# Mutating an antibody Fv against a bacterial 2Fe-2S ferredoxin-type domain-containing protein

The target was a bacterial 2Fe-2S ferredoxin-type domain-containing protein: MSKPIIHFVLEDMEVEVPIGSTFQQIVDASGADVTFGCRNGTCGTCRIKIEKGTENISPMEREEKDFLQSIEANSNERLGCQIKILGNCSINYIGL

The starting Fv, with VH and VL each numbered sequentially, was: VH: QVQLVQSGAEVKKPGASVKVSCKASGYLFETDQINWVRQATGQGLEWMGWIAIELGLIGYAQKFQGRVTMTRNTSISTAYMELSSLRSEDTAVYYCARAVRVRFQHVMDYWGQGTTVTVSS VL: QSVLTQPPSVSAAPGQKVTISCSGSSSNIGAYGVSWYQQLPGTAPKLLIYDNNKRPSGIPDRFSGSKSGTSATLGITGLQTGDEADYYCGTKSRRRNQGAVFGGGTKLTVL

Here is the predicted structure of the unmutated complex.
Amino acid sequence: MSKPIIHFVLEDMEVEVPIGSTFQQIVDASGADVTFGCRNGTCGTCRIKIEKGTENISPMEREEKDFLQSIEANSNERLGCQIKILGNCSINYIGL
Amino acid sequence: QVQLVQSGAEVKKPGASVKVSCKASGYLFETDQINWVRQATGQGLEWMGWIAIELGLIGYAQKFQGRVTMTRNTSISTAYMELSSLRSEDTAVYYCARAVRVRFQHVMDYWGQGTTVTVSS
Amino acid sequence: QSVLTQPPSVSAAPGQKVTISCSGSSSNIGAYGVSWYQQLPGTAPKLLIYDNNKRPSGIPDRFSGSKSGTSATLGITGLQTGDEADYYCGTKSRRRNQGAVFGGGTKLTVL
């Protein structure tokens, strides 16, 4: 069974991760260029864009949807602190 | 005191594989990365990749993608690097190094003693 | 060809000062902190400087580092014959899984 690969587009860095790894753990361990603030979905500092593989990202919960709607985020944007990686994907850091 | 002790020298034929071990002590093995770096005789340092121990996250250097496998066994605090389809240009000293996070990068602060791998017919 | 450019060699007399340069780009030195490694003959590399100018415990203050733009410099004062070694700069790169990148190394000779 092949491990998901997450591509950090800005750094052009690919990381093999176990299925279901949290994005936060991946960033902390890899040193990727992503900044976290509250780490619980209330501040938006960790806002990211999914360039590819949106279907391979864990489903959005109600609280995350509400926050992203309140800042008029695009449909391919997520809060990095709220996601797990389920398959291959490409990610760009946006922030606020 | 942090220490990384590597397995002994290896002599291999072209087409074979080699697996080098790196046993860590003196720190919580799971908290940091182990990086692998090689150096051919009289040459510079060449980064091969990293493994983040706790979750087994891996980043391979593009040059070695498809030929290198990095693994670990946390119960014995040991990291491994396996290089397959060996050629004479793979003759080098192979180092493991602990890498600690500093801002958006990792810094290799403690290195193993090195493992000489010689590939000859 | 190494991603970071260092002079192949430098030399100076005991007690003198030497500097070793490391030239990169906006995708590496310009974006990330620089580390310096000393490799004495027959030994593994040893970290001397990280994050541009910080010394790990046990590294004497006659070793110093700095960064300006896309270039970094290692300074060594009070040169000793035991400082004869190869010196490598290293950093992170934003290119094609390059991850950690190193300079080609500088051989320091103490005359």

All structures and outcomes described here are computed predictions, untested by experiment.

## VL N97->S

Versus the starting design, VL N97->S was predicted to bind worse. In CDR-L3, the asparagine had hydrogen-bonded to the backbone of target D12 and E14 and rested against E14. Serine kept no stable contact, perhaps because it was too short to hold the loop against this strand.

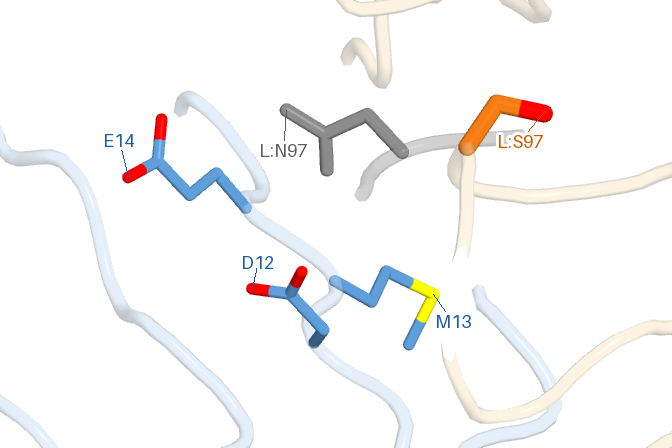
VL N97->S, with the old side chain in gray, the new one in orange, and target D12, M13 and E14 in blue. Throughout, dashed lines are the polar contacts of just the one model drawn; the description keeps to bonds found in a majority of the models.

## VL N97->D

My read of the prediction for VL N97->D was a probable loss in affinity. Aspartate resembles asparagine in shape, yet lost its contacts, plausibly through repulsion by acidic target D12 and E14. Gains elsewhere, including a salt bridge from VL R96 to target D12, did not compensate, and asparagine stayed.

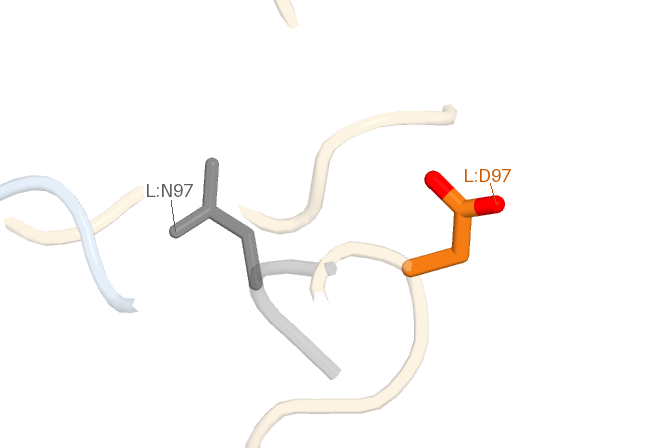
VL N97->D, with the old binder superimposed on the new pose.

## VH F104->H

With VH F104->H, binding was expected to stay about level with the starting design. Either ring at this CDR-H3 position lay against target D33. Histidine added a hydrogen bond to the backbone of target A32 without evident benefit, so phenylalanine was retained.

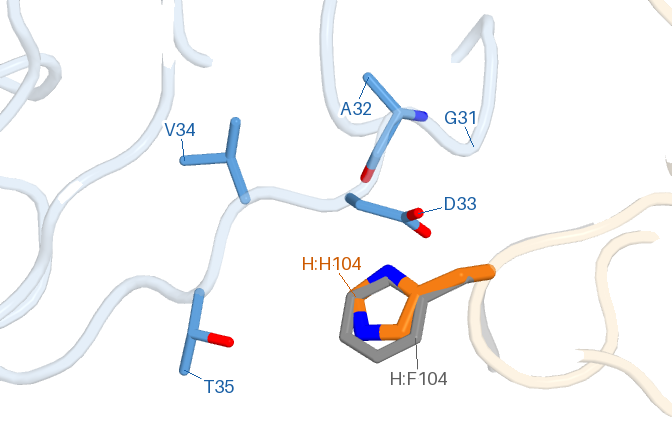
VH F104->H beside target G31 through T35.

## VL G99->P

The variant with VL G99->P was predicted to outbind the starting design. Glycine had made no lasting contact from this CDR-L3 position, whereas proline packed against M13 on a target strand. Its ring probably supplied a nonpolar partner and may have stiffened the loop. Although VH R101 lost its packing against target D28, this became the best design so far.

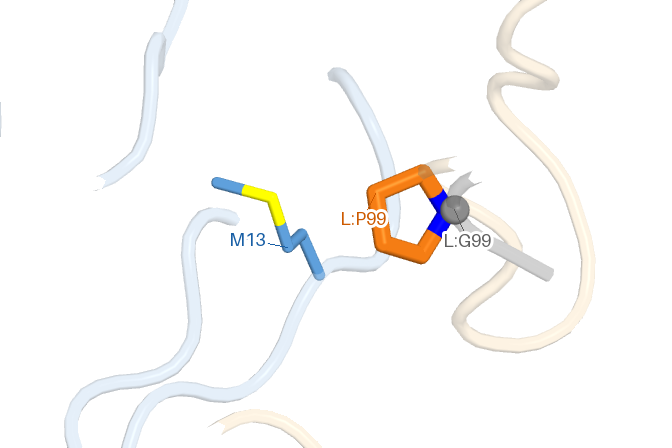
VL G99->P beside target M13.

## VH G56->N

When VH G56->N was applied, modelled binding persisted essentially unchanged. The CDR-H2 glycine had only grazed target E16, while asparagine formed a backbone hydrogen bond to target K3. Such bonds compete with water, which may explain the lack of benefit. Glycine stayed.

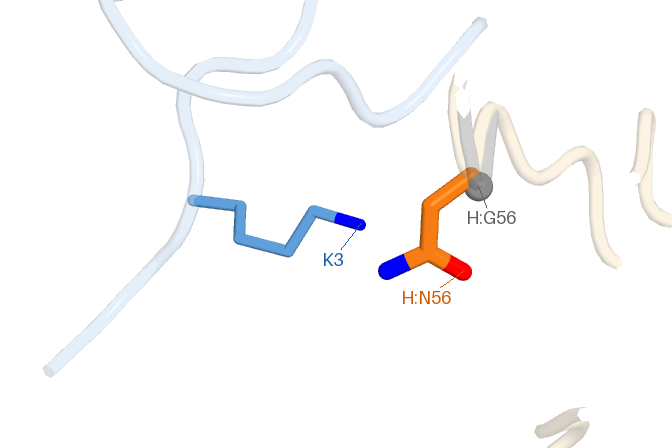
VH G56->N beside target K3.

## VH L57->W

The computed change in binding for VH L57->W was a large decrease. Leucine in CDR-H2 had nestled against hydrophobic target V17 and I26. The tryptophan variant could not be placed reliably on the target, so crowding by its bulky ring is only a possible explanation. It was discarded.

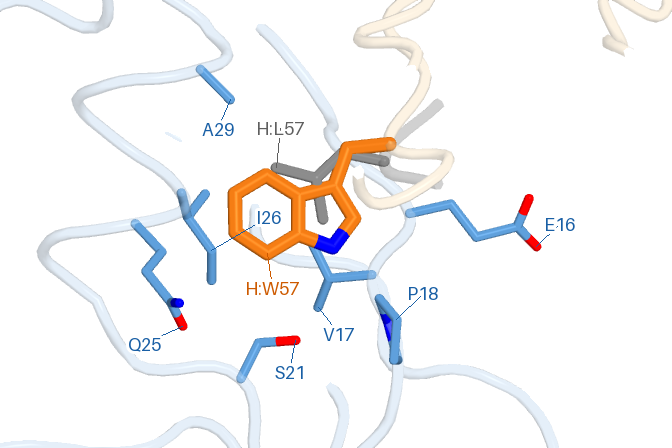
VH L57->W with target residues including V17, P18, Q25 and I26.

## VL R96->E

Versus the best design so far, VL R96->E was predicted to bind worse. The CDR-L3 arginine had made a backbone hydrogen bond to target D12, which glutamate merely brushed. A negative charge probably suited this acidic stretch poorly, and arginine was kept.

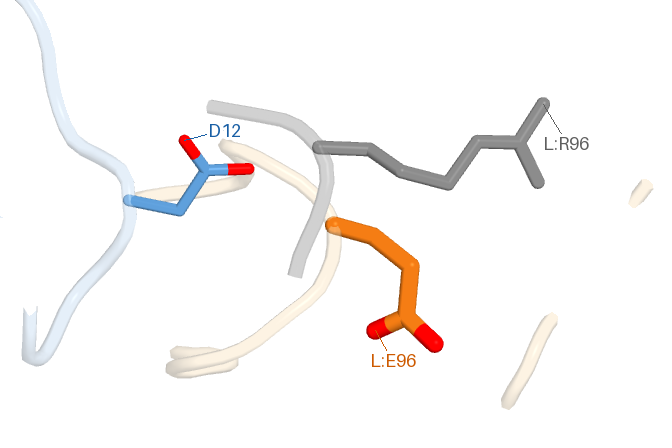
VL R96->E beside target D12.

## VH L57->M

I read the prediction for VH L57->M as a probable gain in affinity. Methionine preserved leucine's packing against target V17 and I26 and also reached P18 and Q25, suggesting that a flexible hydrophobic chain fitted well between loop and helix. VH A52 gained packing against target A29, while VH H106 lost its hydrogen bond to that residue's backbone. The mutation was carried forward with VL G99->P.

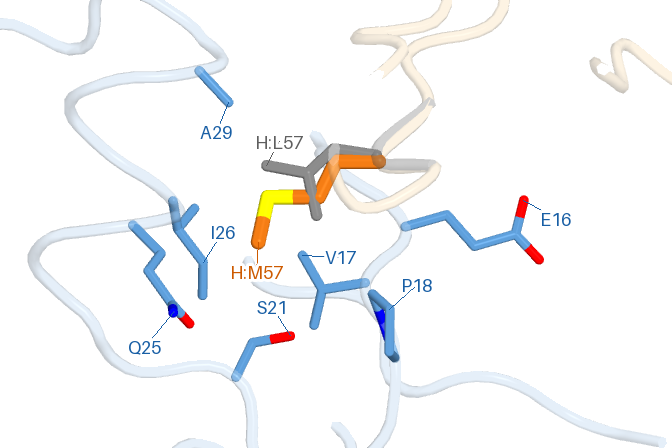
VH L57->M with target residues including V17, P18, Q25 and I26.

## VH M57->I

Once VH M57->I was introduced, binding was expected to stay roughly level with the best design so far. Isoleucine held on to target V17 and I26 but exchanged P18 and Q25 for A29. The patch apparently accepted different aliphatic shapes of similar size. Methionine remained.

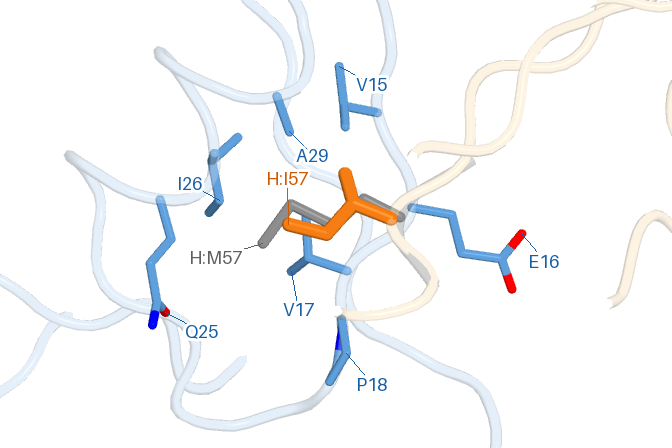
VH M57->I with target residues including V17, I26 and A29.

## VL S93->H

The variant with VL S93->H was predicted to underperform the best design so far and was dropped. Serine in CDR-L3 had only skimmed target E11, and histidine found no stable partner. So small a change in contacts did not explain the loss.

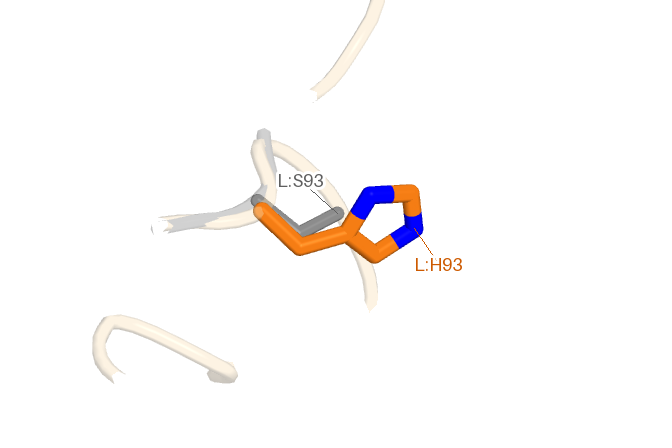
A close-up of VL S93->H.

## VH I58->L

With VH I58->L applied, predicted binding held about steady. This CDR-H2 residue hydrogen-bonded to target E16 backbone to backbone, an interaction that either side chain allowed. Leucine added packing against the same residue to no clear advantage, so isoleucine stayed.

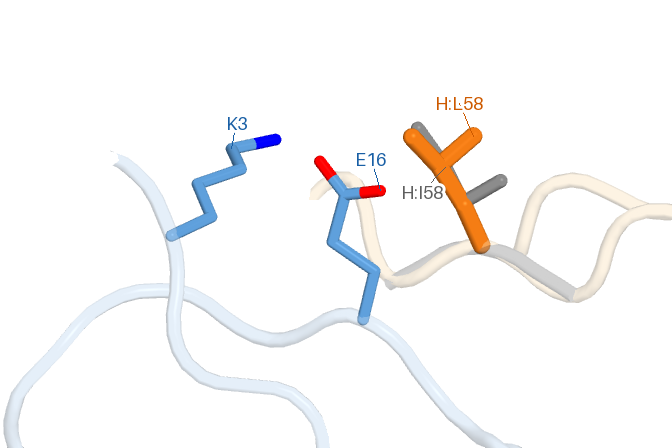
VH I58->L beside target K3 and E16.

## VH R101->V

For VH R101->V, the computed change in binding was a decrease. From CDR-H3, arginine had formed a salt bridge with target D28, hydrogen-bonded to the backbone of V27 and D28, and packed against G31. Short, nonpolar valine could only graze this end of the helix. The salt bridge from VL K92 to target D33 also disappeared, and new packing by VH W50 and F104 did not offset the losses. Arginine was retained.

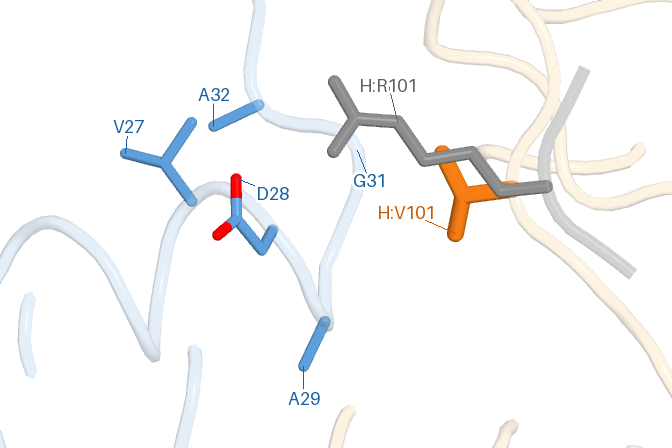
VH R101->V beside target V27, D28, A29, G31 and A32.

## VH F104->G

Against the best design so far, VH F104->G was predicted to bind far worse and was rejected. Removing the ring removed the packing against target D33, leaving a faint touch on G31. Since histidine had been tolerated, the position probably needed a ring's bulk, although glycine may also have loosened CDR-H3.

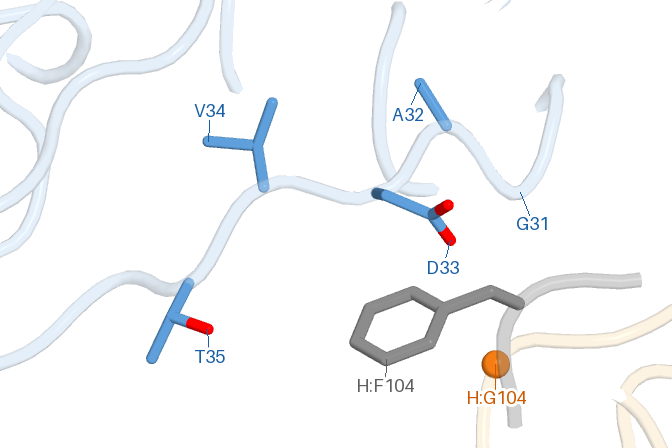
VH F104->G beside target G31 through T35.

## VL N97->R

My read on VL N97->R was probably no real difference in predicted affinity. Unlike serine and aspartate, arginine preserved the backbone pairing with target D12. It gave up the hydrogen bond to the backbone of target E14 but formed a salt bridge with its side chain and packed against both residues, apparently an even trade. Asparagine stayed.

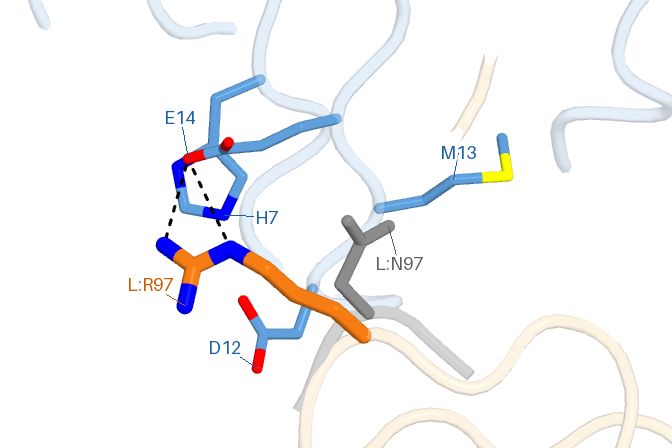
VL N97->R beside target H7, D12, M13 and E14.

## VL R95->G

Once VL R95->G was made, binding was expected to increase over the best design so far. Arginine and glycine alike only brushed target E11 and D12, so the benefit was probably indirect, perhaps from letting CDR-L3 settle. VL K92 gained packing against target E11, VL R96 traded its backbone hydrogen bond to target D12 for packing, and VH H106 regained its bond to the backbone of target A29. The mutation was carried forward.

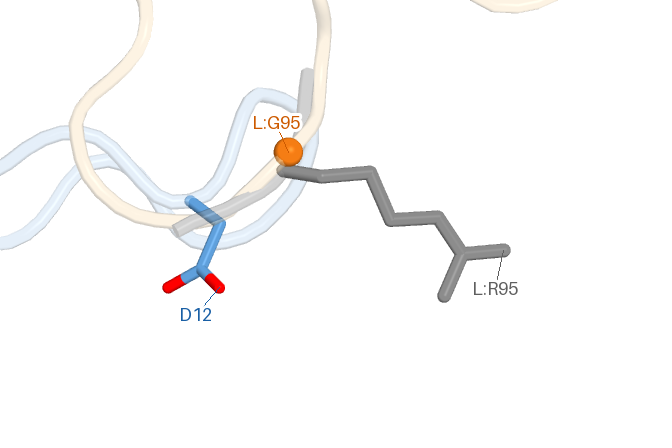
VL R95->G beside target D12.

## VH M57->I alongside VL G95

In this new background, the variant with VH M57->I roughly matched the best design so far in predicted binding. Isoleucine again packed against target V17, I26 and A29 while giving up P18 and Q25, and VH H106 lost its restored hydrogen bond. Methionine was kept.

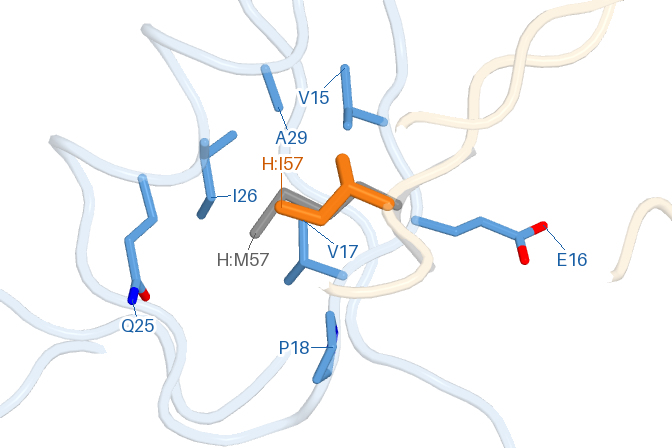
VH M57->I with target residues including V17, P18, Q25, I26 and A29.

## VH L28->I

When VH L28->I was applied, modelled binding remained much the same. Neither side chain at this CDR-H1 position steadily engaged the target, consistent with a neutral exchange. Leucine stayed.

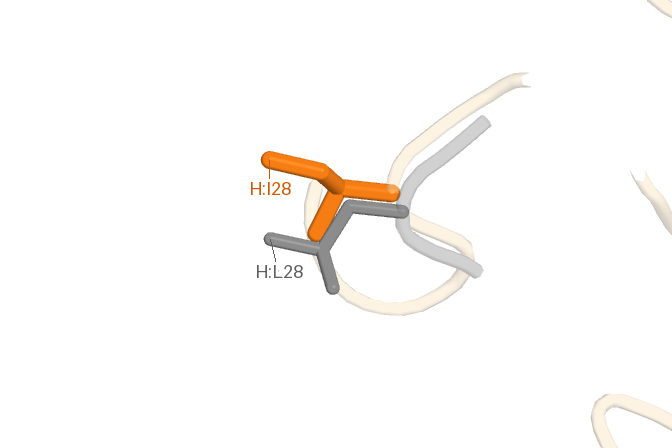
A close-up of VH L28->I.

## VL G95->Y

The predicted effect of VL G95->Y on binding was a large decrease. Tyrosine made only glancing contact with target L10 and E11, while neighboring VL R96 lost its salt bridge to target D12 and its packing against D12 and E14. Extra packing by VL N97 did not make up for this. As glycine had also beaten arginine, this position probably benefited from small size or backbone freedom, and glycine was retained.

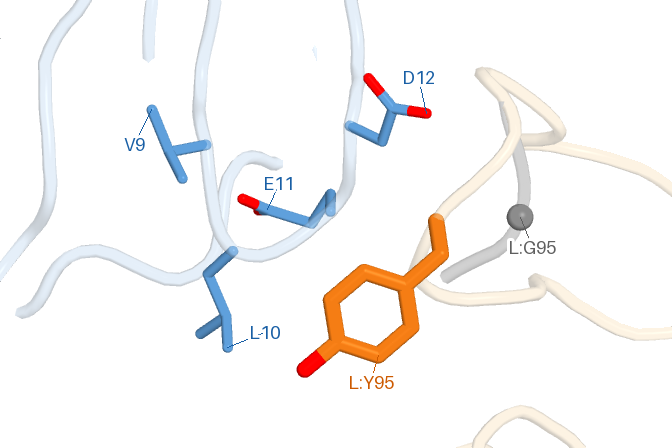
VL G95->Y beside target V9, L10, E11 and D12.

## VH L57->M + VL R95->G + VL G99->P

The best design overall carried VH L57->M + VL R95->G + VL G99->P and was predicted to bind far better than the start.

Its sequence was: VH: QVQLVQSGAEVKKPGASVKVSCKASGYLFETDQINWVRQATGQGLEWMGWIAIELGMIGYAQKFQGRVTMTRNTSISTAYMELSSLRSEDTAVYYCARAVRVRFQHVMDYWGQGTTVTVSS VL: QSVLTQPPSVSAAPGQKVTISCSGSSSNIGAYGVSWYQQLPGTAPKLLIYDNNKRPSGIPDRFSGSKSGTSATLGITGLQTGDEADYYCGTKSRGRNQPAVFGGGTKLTVL

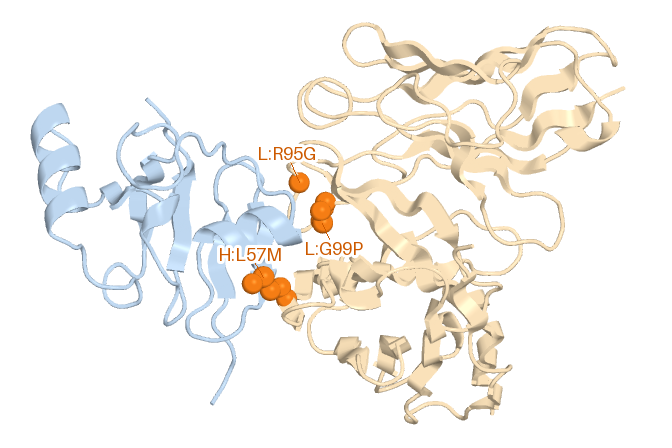
The final complex, with the target in pale blue, the binder in pale orange, and side chains that differ from the start as orange spheres.

## What the predictions favored against this target

Along the target's acidic E11, D12 and E14, the predictions favored a CDR-L3 with well-placed positive charge. VL K92 and R96 formed salt bridges there, and VL 97 did best with asparagine or arginine, which preserved backbone pairing with target D12. Glycine was preferred at VL 95, where arginine hardly engaged the target, and proline at VL 99, against target M13.

Around the target's helix and adjoining loops, they favored methionine or isoleucine at VH 57 against target V17 and I26, arginine at VH 101 for target D28, and a phenylalanine or histidine ring at VH 104 against target D33. VH Q33, W50 and H106 and VL Y32 and R94 also contacted the target but, like VL K92, were never varied.

The predictions argued against acidic residues at VL 96 or 97, serine at VL 97, histidine at VL 93, large aromatics at VH 57 or VL 95, and trimming VH R101 or F104 to small side chains. An added hydrogen bond or packing contact did not by itself ensure better predicted binding.